The target is a KilA-N domain-containing protein from Bacteroidales.

Target sequence: MPTRKPKKSFEMKKVNGIEIRQRLSDGYMDAMAICDACDKDFADYIQIRFTKRFLVELSRDTGINESDLIQKEDGVDEIWVHPQIAINLAQWASPKLAVIIPKWALEWSIKSAKTMEPTEKPKFVSSSGVKFEDIDPSFAAMISKAAKFNPDEDNTEP

Starting minibinder sequence: GDDDDDDDKEMYEYYKRRNSRIIKRLEYLKEEAKDSSSEKDKKTVKELSEVIEILKKQKKLYERIVQKDDDDDDDD

This is the structural model for those sequences.
């Protein structure tokens, strides 16, 4: 129940020059920023028949009412959505972002749930050329070693 | 086309395949780190498990959405 307003704590992740925020209190993500990153309109997303079905199914899985899965902040032009909605929105809006958002959801959820801190914040670059400065170095290194993960150079084309 | 439902269904099938590939890569990384006694690797295994669970839930939702659309077409 996110009724507290003690501080507007959030994590920010920058990809392709766009800053996307995650609220630390509940993990909800800034849907307007996701849309802005892809030059899309949230209103178009929410009108899609399959988006409405997704909301119903997610509500059943989580036990969260549909009206609480998408939260518009009073007095500001901000829309905060459940992390799984953020993933679906990103997959609709941009294939590149759809690969990255699940990694962010984990990273931000871990930070908000834990007080354990690593000792270092080293710099690294993945084989994809995208900087992973906001990703835990051990996690990013494991991804880089095992998979040569590159969303643009996946050997499967649609 | 006037039947946008077919395009949305293919889109969700694509999302499902994408998630499956990412899950496989993450499970591989998890297995490489699973037997380590390092506290850092144990933390990484837990983190990978959480991401994998999120992606698996997302994939199941996509499957149900696509399956429900087929059920709705049952009533001609």
């Amino acid at each position: 129940m996110p009724t507290r307003k003690p501080k507007k704590s959030f994590e920010m992740k920058k990809v392709n020059g766009i800053e996307i925020r995650q609220r630390l209190s509940d993990g909800y993500m800034d849907a307007m920023a996701i849309c802005d990153a892809c030059d899309k309109d949230f209103a178009d997303y929410i009108q899609i028949r399959f988006t409405k079905r997704f909301l119903v199914e997610l509500s059943r899985d989580t036990g969260i009412n549909e009206s609480d899965l998408i939260q518009k902040e009073d007095g500001v032009d901000e829309i905060w959505v459940h992390p799984q909605i953020a993933i679906n929105l990103a997959q609709w809006a941009s294939p590149k972002l759809a690969v990255i958002i699940p990694k962010w959801a984990l990273e931000w959820s871990i930070k908000s749930a834990k007080t354990m801190e690593p000792t270092e914040k080293p710099k690294f670059v993945s084989s994809s050329g995208v900087k992973f400065e906001d990703i835990d170095p051990s996690f990013a290194a494991m991804i880089s070693k095992a998979a040569k993960f590159n969303p643009d150079e996946d050997n499967t084309e649609p | 086309g006037d039947d946008d439902d077919d395009d949305d269904k293919e889109m969700y099938e694509y999302y499902k395949r994408r998630n499956s590939r990412i899950i496989k890569r993450l499970e591989y990384l998890k297995e490489e780190a699973k037997d380590s006694s390092s506290e850092k690797d144990k933390k990484t295994v837990k983190e990978l498990s959480e991401v994998i669970e999120i992606l698996k839930k997302q994939k199941k939702l996509y499957e149900r959405i696509v399956q429900k659309d087929d059920d709705d077409d049952d009533d001609d």

All structures and binding outcomes here come from computed models of the complex, not from measurements.

## Design 1: Positions 11 and 12

What happens when the binder's Met11 changes to Ile and Tyr12 to His? Predicted binding stays about the same, so the starting design remains the parent sequence. In the first helix, Ile11 rests against target Ile48 and Phe50, whereas methionine only grazes target Trp92. His12 keeps tyrosine's contact with target Phe50 but loses its hydrogen bond to target Asn88. The extra packing may offset that loss.

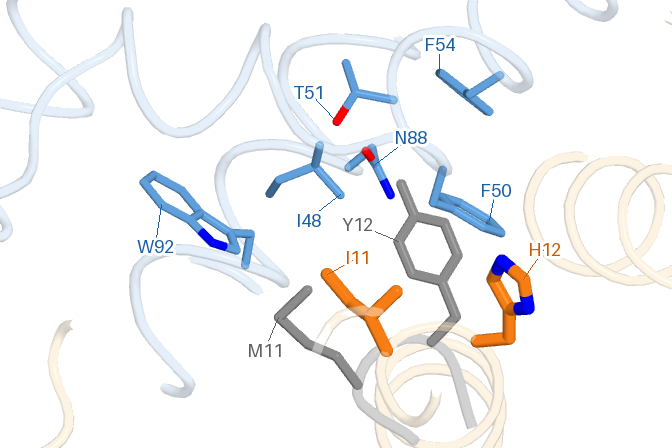
Met11 to Ile and Tyr12 to His near target Ile48, Phe50 and Asn88, with old side chains gray, new ones orange and target residues blue. Here and below, any dashes link polar atoms that lie close in one sampled model; the description keeps to bonds found in a majority of the models.

## Design 2: Positions 15, 25 and 33

How does the binder respond to Tyr15 to Phe, Arg25 to Gln and Ala33 to Gly? The modelled interface holds level. Phe15 gives up hydrogen bonds to the backbone of target Gln91 and Trp92 but lies against both, suggesting that the ring matters more than the hydroxyl. Gln25 bonds to the backbone of target Phe149, while position 33 has no lasting contact.

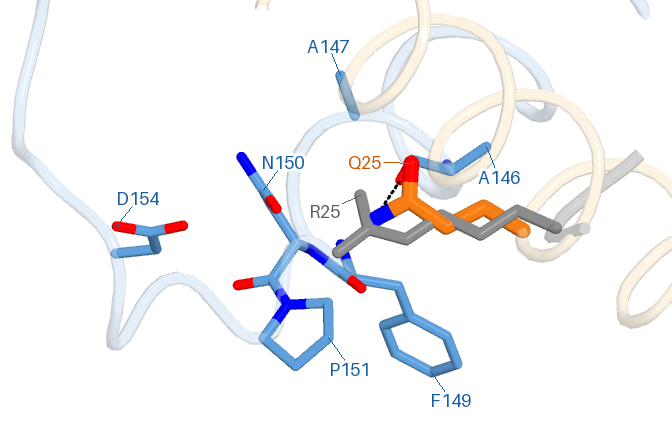
Arg25 to Gln beside target Ala146, Ala147 and Phe149.

## Design 3: Positions 47 and 61

What about Glu47 to Lys and Leu61 to Arg, in the second helix? This design is expected to be a weaker binder. In the parent sequence, Glu47 meets target Leu106 and Ile110, and Leu61 sits against target Phe54, Glu57 and Leu58. Arginine may suit that partly greasy patch poorly, though the new complex is too uncertain to show this.

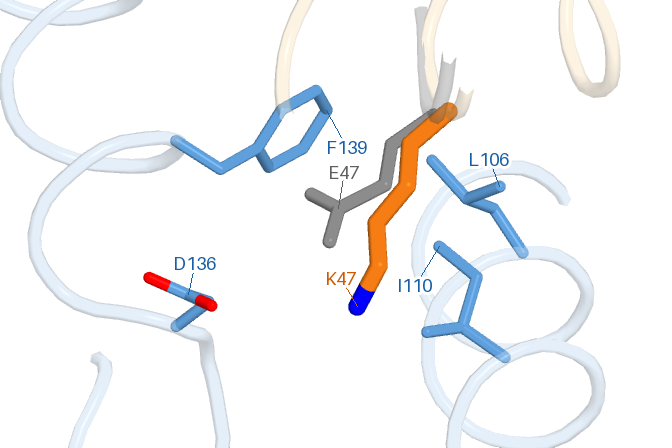
Glu47 to Lys, overlaid on the parent pose near target Leu106 and Ile110.

## Design 4: Positions 57, 61 and 65

What follows from Lys57 to Arg, Leu61 to Gln and Ile65 to Leu? The result is a predicted loss, with no reliable placement of the binder. Lys57 originally just brushes target Gln84, but Leu61 and Ile65 both cover target Phe54. Making one polar and reshaping the other plausibly loosens that cover.

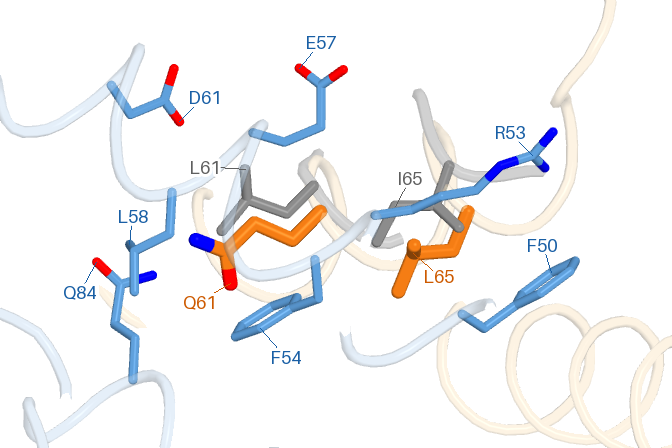
Leu61 to Gln and Ile65 to Leu, overlaid on the parent pose near target Phe50, Phe54 and Leu58.

## Design 5: Positions 5, 54 and 72

How do Asp5 to Gly, Ile54 to Tyr and Asp72 to Ser fare? The modelled interface deteriorates, and its geometry becomes uncertain. Glycine cannot form Asp5's salt bridge with target Arg49, and tyrosine may be too bulky where Ile54 skims target Gln84 and Ile87. Asp72 has little contact to lose.

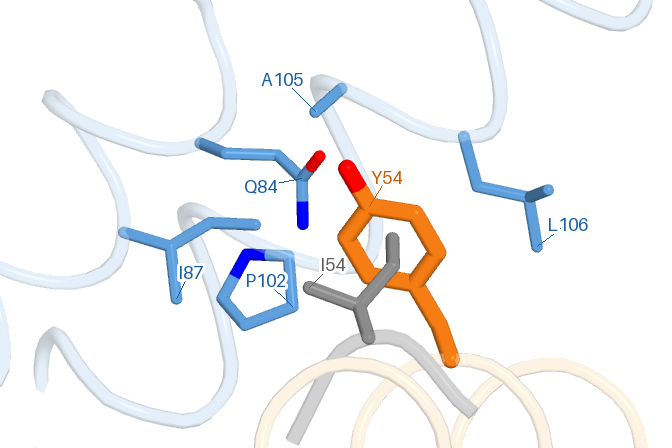
Ile54 to Tyr among target Gln84, Ile87 and Leu106.

## Design 6: Positions 15, 68 and 69

What is the effect of Tyr15 to Gln, Lys68 to Trp and Asp69 to Ile? A weaker binder is expected, and the model settles on no clear arrangement. The changes remove the ring against target Gln91 and the charges that pair Lys68 with target Glu57 and Asp69 with target Arg49 and Arg53. Any of these could contribute.

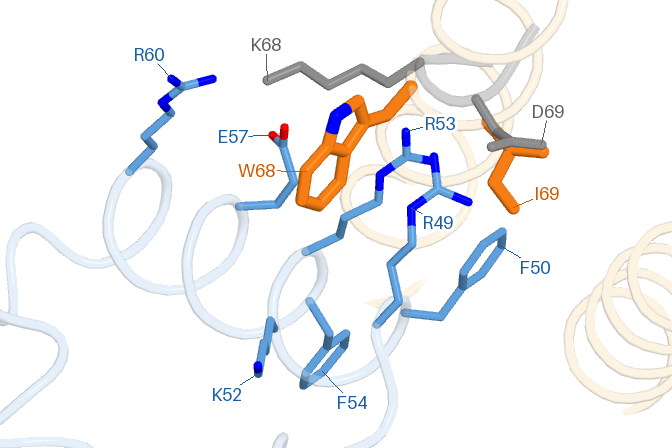
Lys68 to Trp and Asp69 to Ile, overlaid on the parent pose near target Arg49, Arg53 and Glu57.

## Design 7: Positions 50, 58 and 64

Where do Glu50 to Ile, Gln58 to Arg and Arg64 to Lys lead? They bring a predicted loss and leave the docking in doubt. Gln58 normally fits against target Phe54 and Ile87 while hydrogen bonding to target Gln84, an arrangement that a longer, charged arginine may not match. Arg64's salt bridges with target Glu57 and Asp61 are also at stake.

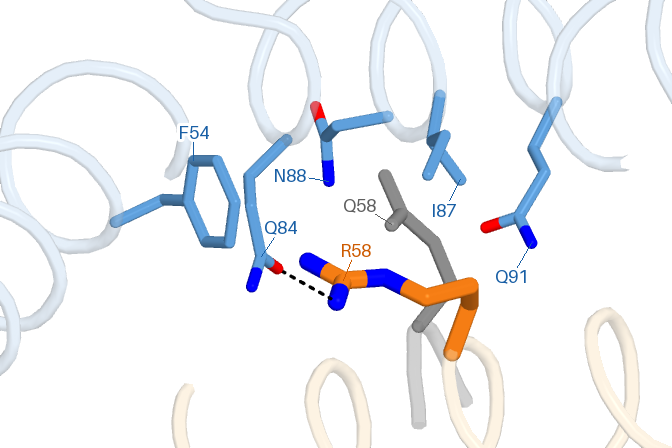
Gln58 to Arg beside target Phe54, Gln84 and Ile87.

## Design 8: Positions 24 and 41

What do Lys24 to Arg and Asp41 to Gly do? They give a large predicted gain, and this design becomes the parent sequence. Neither position touches the target consistently, before or after, so direct contacts do not explain the result.

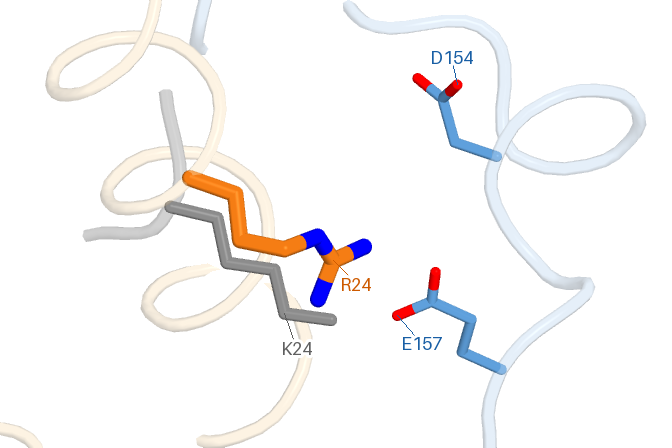
Lys24 to Arg with target Asp154 and Glu157.

## Design 9: Positions 8, 13 and 57

How does the new parent sequence take Asp8 to Glu, Glu13 to Lys and Lys57 to Glu? Predicted binding hardly moves, and the changes are not kept. The longer Glu8 spreads across target Ile48, Arg49 and Phe50, while positions 13 and 57 make little or no contact. Elsewhere, Gln58 and Tyr62 each lose a hydrogen bond to the target, perhaps cancelling any benefit.

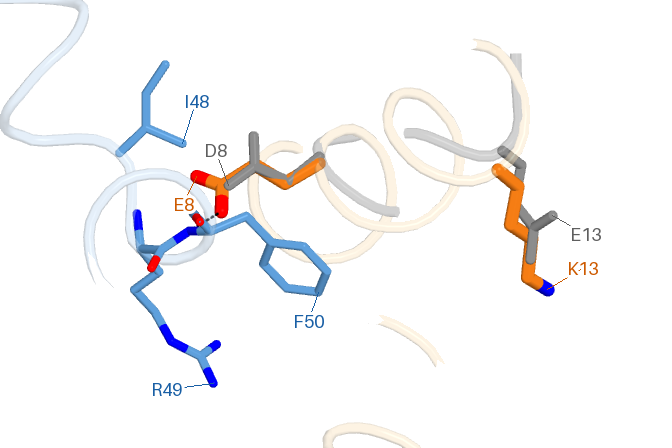
Asp8 to Glu and Glu13 to Lys with target Ile48, Arg49 and Phe50.

## Design 10: Positions 26 and 43

What comes of Leu26 to Lys and Lys43 to Met? The modelled interface deteriorates sharply. Leu26 rests on target Ala146, whereas Lys26 finds no steady partner. Met43 reaches target Lys103, but the binder shifts and its Leu29 leaves target Met142. A charge at position 26 may be unwelcome on this nonpolar surface.

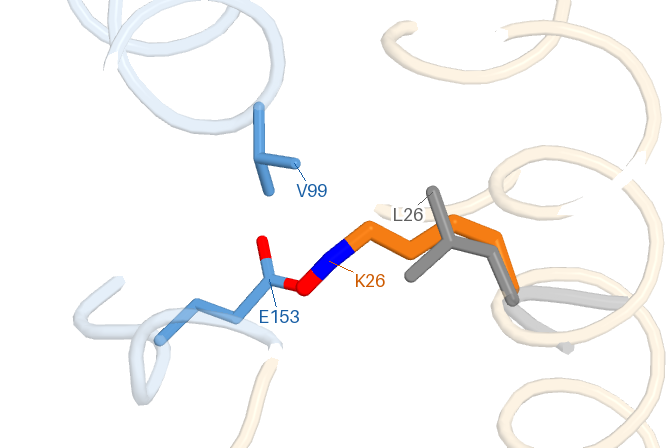
Leu26 to Lys near target Val99 and Glu153, with the parent overlaid on the new pose.

## Design 11: Positions 5 and 58

What if Asp5 changes to Phe and Gln58 to Ile? The design is expected to be a much weaker binder, with no dependable bound structure. Both new side chains are nonpolar, so the salt bridge to target Arg49 and the side-chain hydrogen bonds to target Gln84 cannot form. Added hydrophobicity apparently does not compensate.

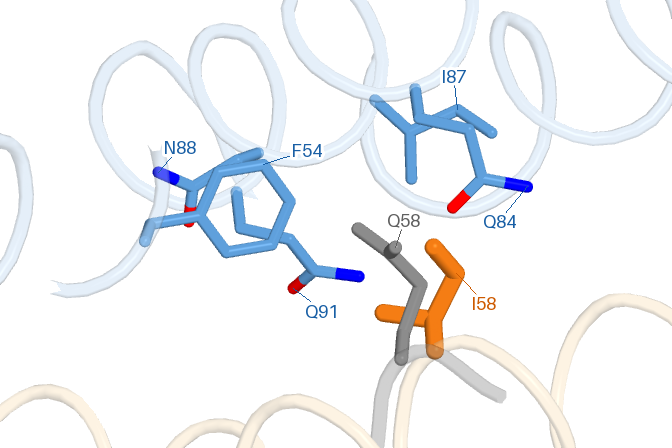
Gln58 to Ile beside target Phe54, Gln84 and Ile87.

## Design 12: Positions 15 and 61

How do Tyr15 to Asn and Leu61 to Trp turn out? The predicted loss is large, and the binder's position is unresolved. Asparagine lacks the ring that lies against target Gln91 and Trp92. Tryptophan is hydrophobic but may be too large for leucine's place beside target Phe54 and Glu57.

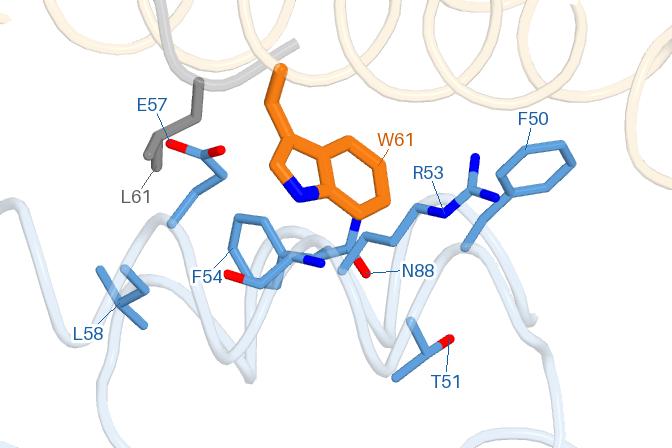
Leu61 to Trp near target Phe54, Glu57 and Leu58.

## Design 13: Positions 22 and 69

What results from Ile22 to Phe and Asp69 to Tyr? Binding is predicted to weaken. Phe22 gains contact with target Val99, while Tyr69 still touches target Arg53 but cannot pair with its charge. The binder also moves, and its Tyr12 loses a hydrogen bond to target Asn88. Either the added bulk or the missing charge could be responsible.

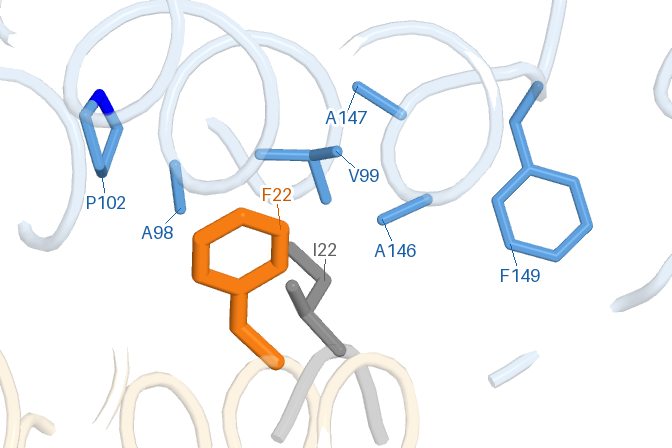
Ile22 to Phe among target Ala98, Val99 and Ala146.

## Design 14: Positions 8 and 25

What happens with Asp8 to Gln and Arg25 to Asn? The prediction is essentially unchanged, and the parent sequence stands. Gln8 still touches target Phe50 and bonds to its backbone instead of that of target Arg49. Asn25 stays against target Ala146 and Phe149, adding hydrogen bonds to their backbone. Neither position seems to need a charge.

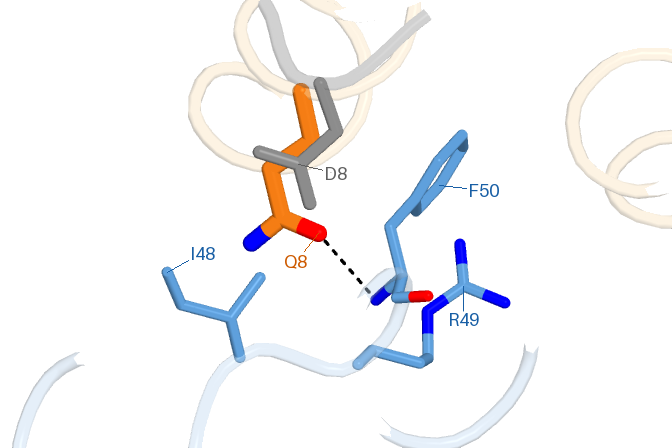
Asp8 to Gln beside target Ile48, Arg49 and Phe50.

## Design 15: Positions 58 and 65

How does Gln58 to Arg combine with Ile65 to Leu? A much weaker binder is expected, with no trustworthy pose. The changes disturb both Gln58's bonding site at target Gln84 and Ile65's seat on target Phe50, Arg53 and Phe54. Each appears in an earlier predicted loss, but never alone, so their effects cannot be separated.

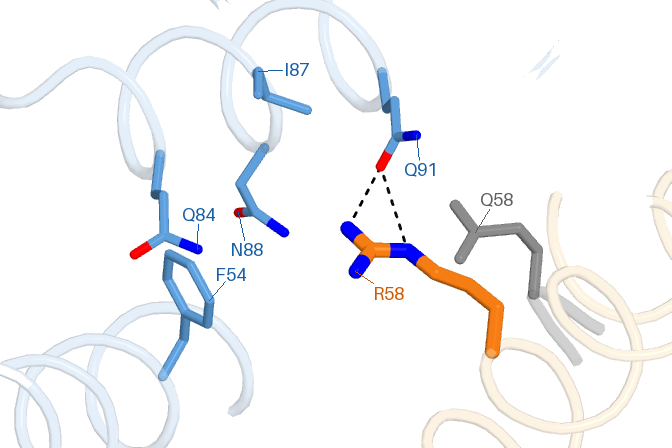
Gln58 to Arg with target Phe54, Gln84 and Asn88.

## Design 16: Positions 26 and 49

What do Leu26 to Tyr and Ser49 to Thr bring? The modelled interface improves, and both enter the parent sequence. Tyr26 retains leucine's contact with target Ala146 and adds a hydrogen bond to the backbone of target Val99. Binder Tyr14 and Arg18 gain bonds to target Asp152 and Gln91, respectively, although binder Tyr62 lets go of the latter. Thr49 has no steady contact, making Tyr26 the likelier, though unproven, contributor.

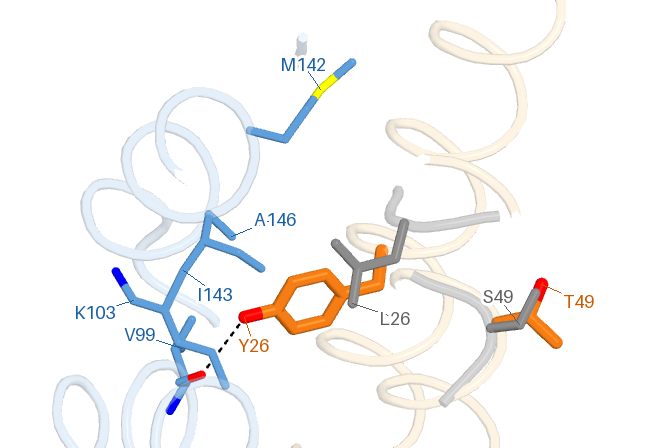
Leu26 to Tyr and Ser49 to Thr with target Val99, Lys103 and Ala146.

## Design 17: Positions 47, 50 and 56

What about Glu47 to Leu, Glu50 to Lys and Lys56 to Tyr? This design is expected to be a stronger binder, and all three are carried forward. Where Glu47 meets only target Phe139, Leu47 also reaches target Lys103, Leu106, Glu107 and Ile110. Lys50 extends its position's contact from target Leu106 to Ile110 as well, while Tyr56 has no regular partner. Fuller nonpolar packing plausibly explains the gain.

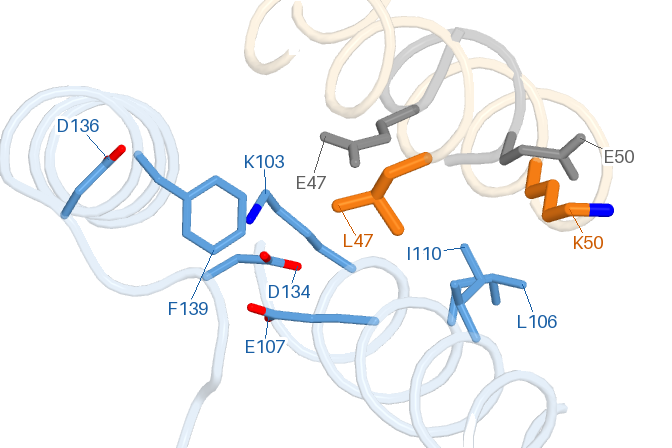
Glu47 to Leu and Glu50 to Lys beside target Leu106, Ile110 and Phe139.

## Design 18: Positions 22 and 26

How do Ile22 to Ala and Tyr26 to Phe affect the complex? They cause a large predicted loss. Ile22 now nestles against target Ala98, Val99 and Pro151, contacts that the short alanine loses. Phe26 lacks the hydroxyl to bond with the backbone of target Val99, and lies against target Pro102 and Leu106 as the binder shifts. Both original residues may help hold the first helix in place.

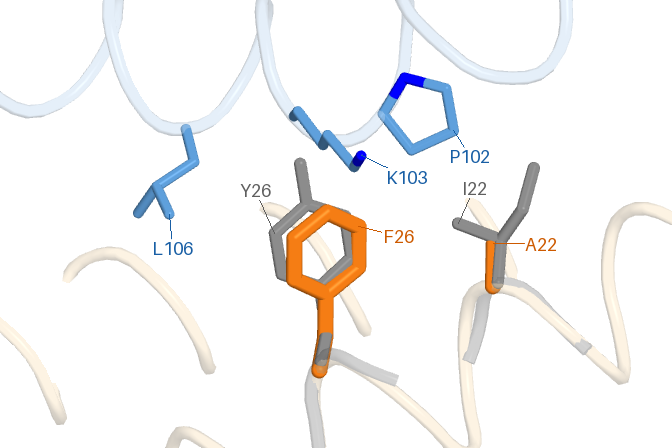
Ile22 to Ala and Tyr26 to Phe near target Pro102, Lys103 and Leu106, with the parent overlaid on the new pose.

## Design 19: Positions 5, 43 and 64

What follows from Asp5 to Leu, Lys43 to Glu and Arg64 to Lys? Expected binding is much the same, and the parent sequence is retained. Leu5 leans on target Arg49, and Glu43 removes a positive charge near target Lys114. Lys64, however, loses arginine's salt bridges with target Glu57 and Asp61, so the effects may balance.

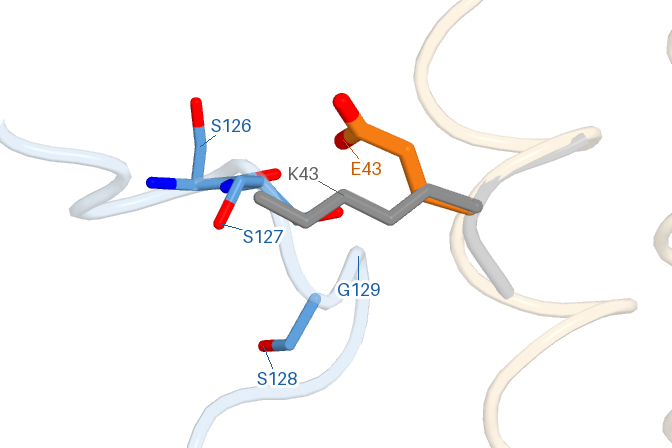
Lys43 to Glu with target Ser126 through Gly129, the parent overlaid on the new pose.

## What the predictions favor

Which design comes out best overall? It is design 17, carrying Lys24 to Arg, Leu26 to Tyr, Asp41 to Gly, Glu47 to Leu, Ser49 to Thr, Glu50 to Lys and Lys56 to Tyr. Its interface is confidently modelled, and it is expected to be a much stronger binder than the start.

Final sequence: GDDDDDDDKEMYEYYKRRNSRIIRRYEYLKEEAKDSSSEKGKKTVKLLTKVIEILYKQKKLYERIVQKDDDDDDDD

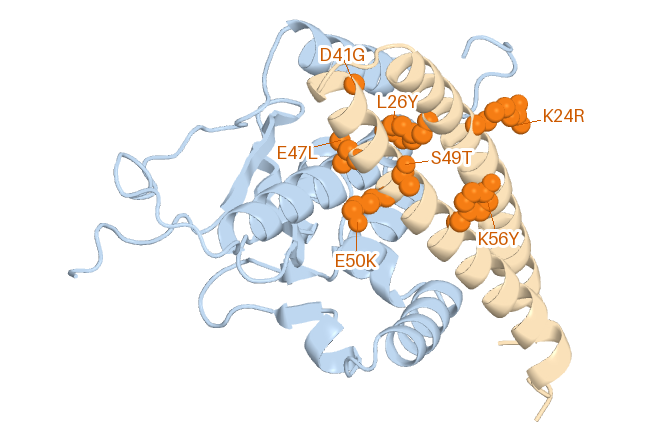
The whole final complex, with the target pale blue, the binder pale orange and side chains that differ from the start as orange spheres.

What does this target want from a binder? Every design combines changes, so individual preferences are inferences. On the binder's second helix, the predictions favor medium-sized hydrophobic residues, Leu61 and Ile65, over target Phe54, with Gln58 and Tyr62 hydrogen bonding to target Gln84 and Asn88. Binder Leu47 suits the patch of target Leu106, Ile110 and Phe139. At the edge, binder Arg64, Lys68 and Asp69 complement target Asp61, Glu57 and Arg53.

On the first helix, they favor an aromatic ring at position 15 against target Gln91 and Trp92, isoleucine at 22, and a tyrosine at 26 that can both pack and bond to the backbone of target Val99. Binder positions 8 and 25 tolerate other polar side chains.

The changes to avoid in the binder are those that accompany predicted losses, chiefly replacing Gln58, putting a polar, charged or oversized residue at 61, using leucine at 65, removing the ring at 15 or the acid at 69, resizing Ile22, and placing lysine or phenylalanine at 26.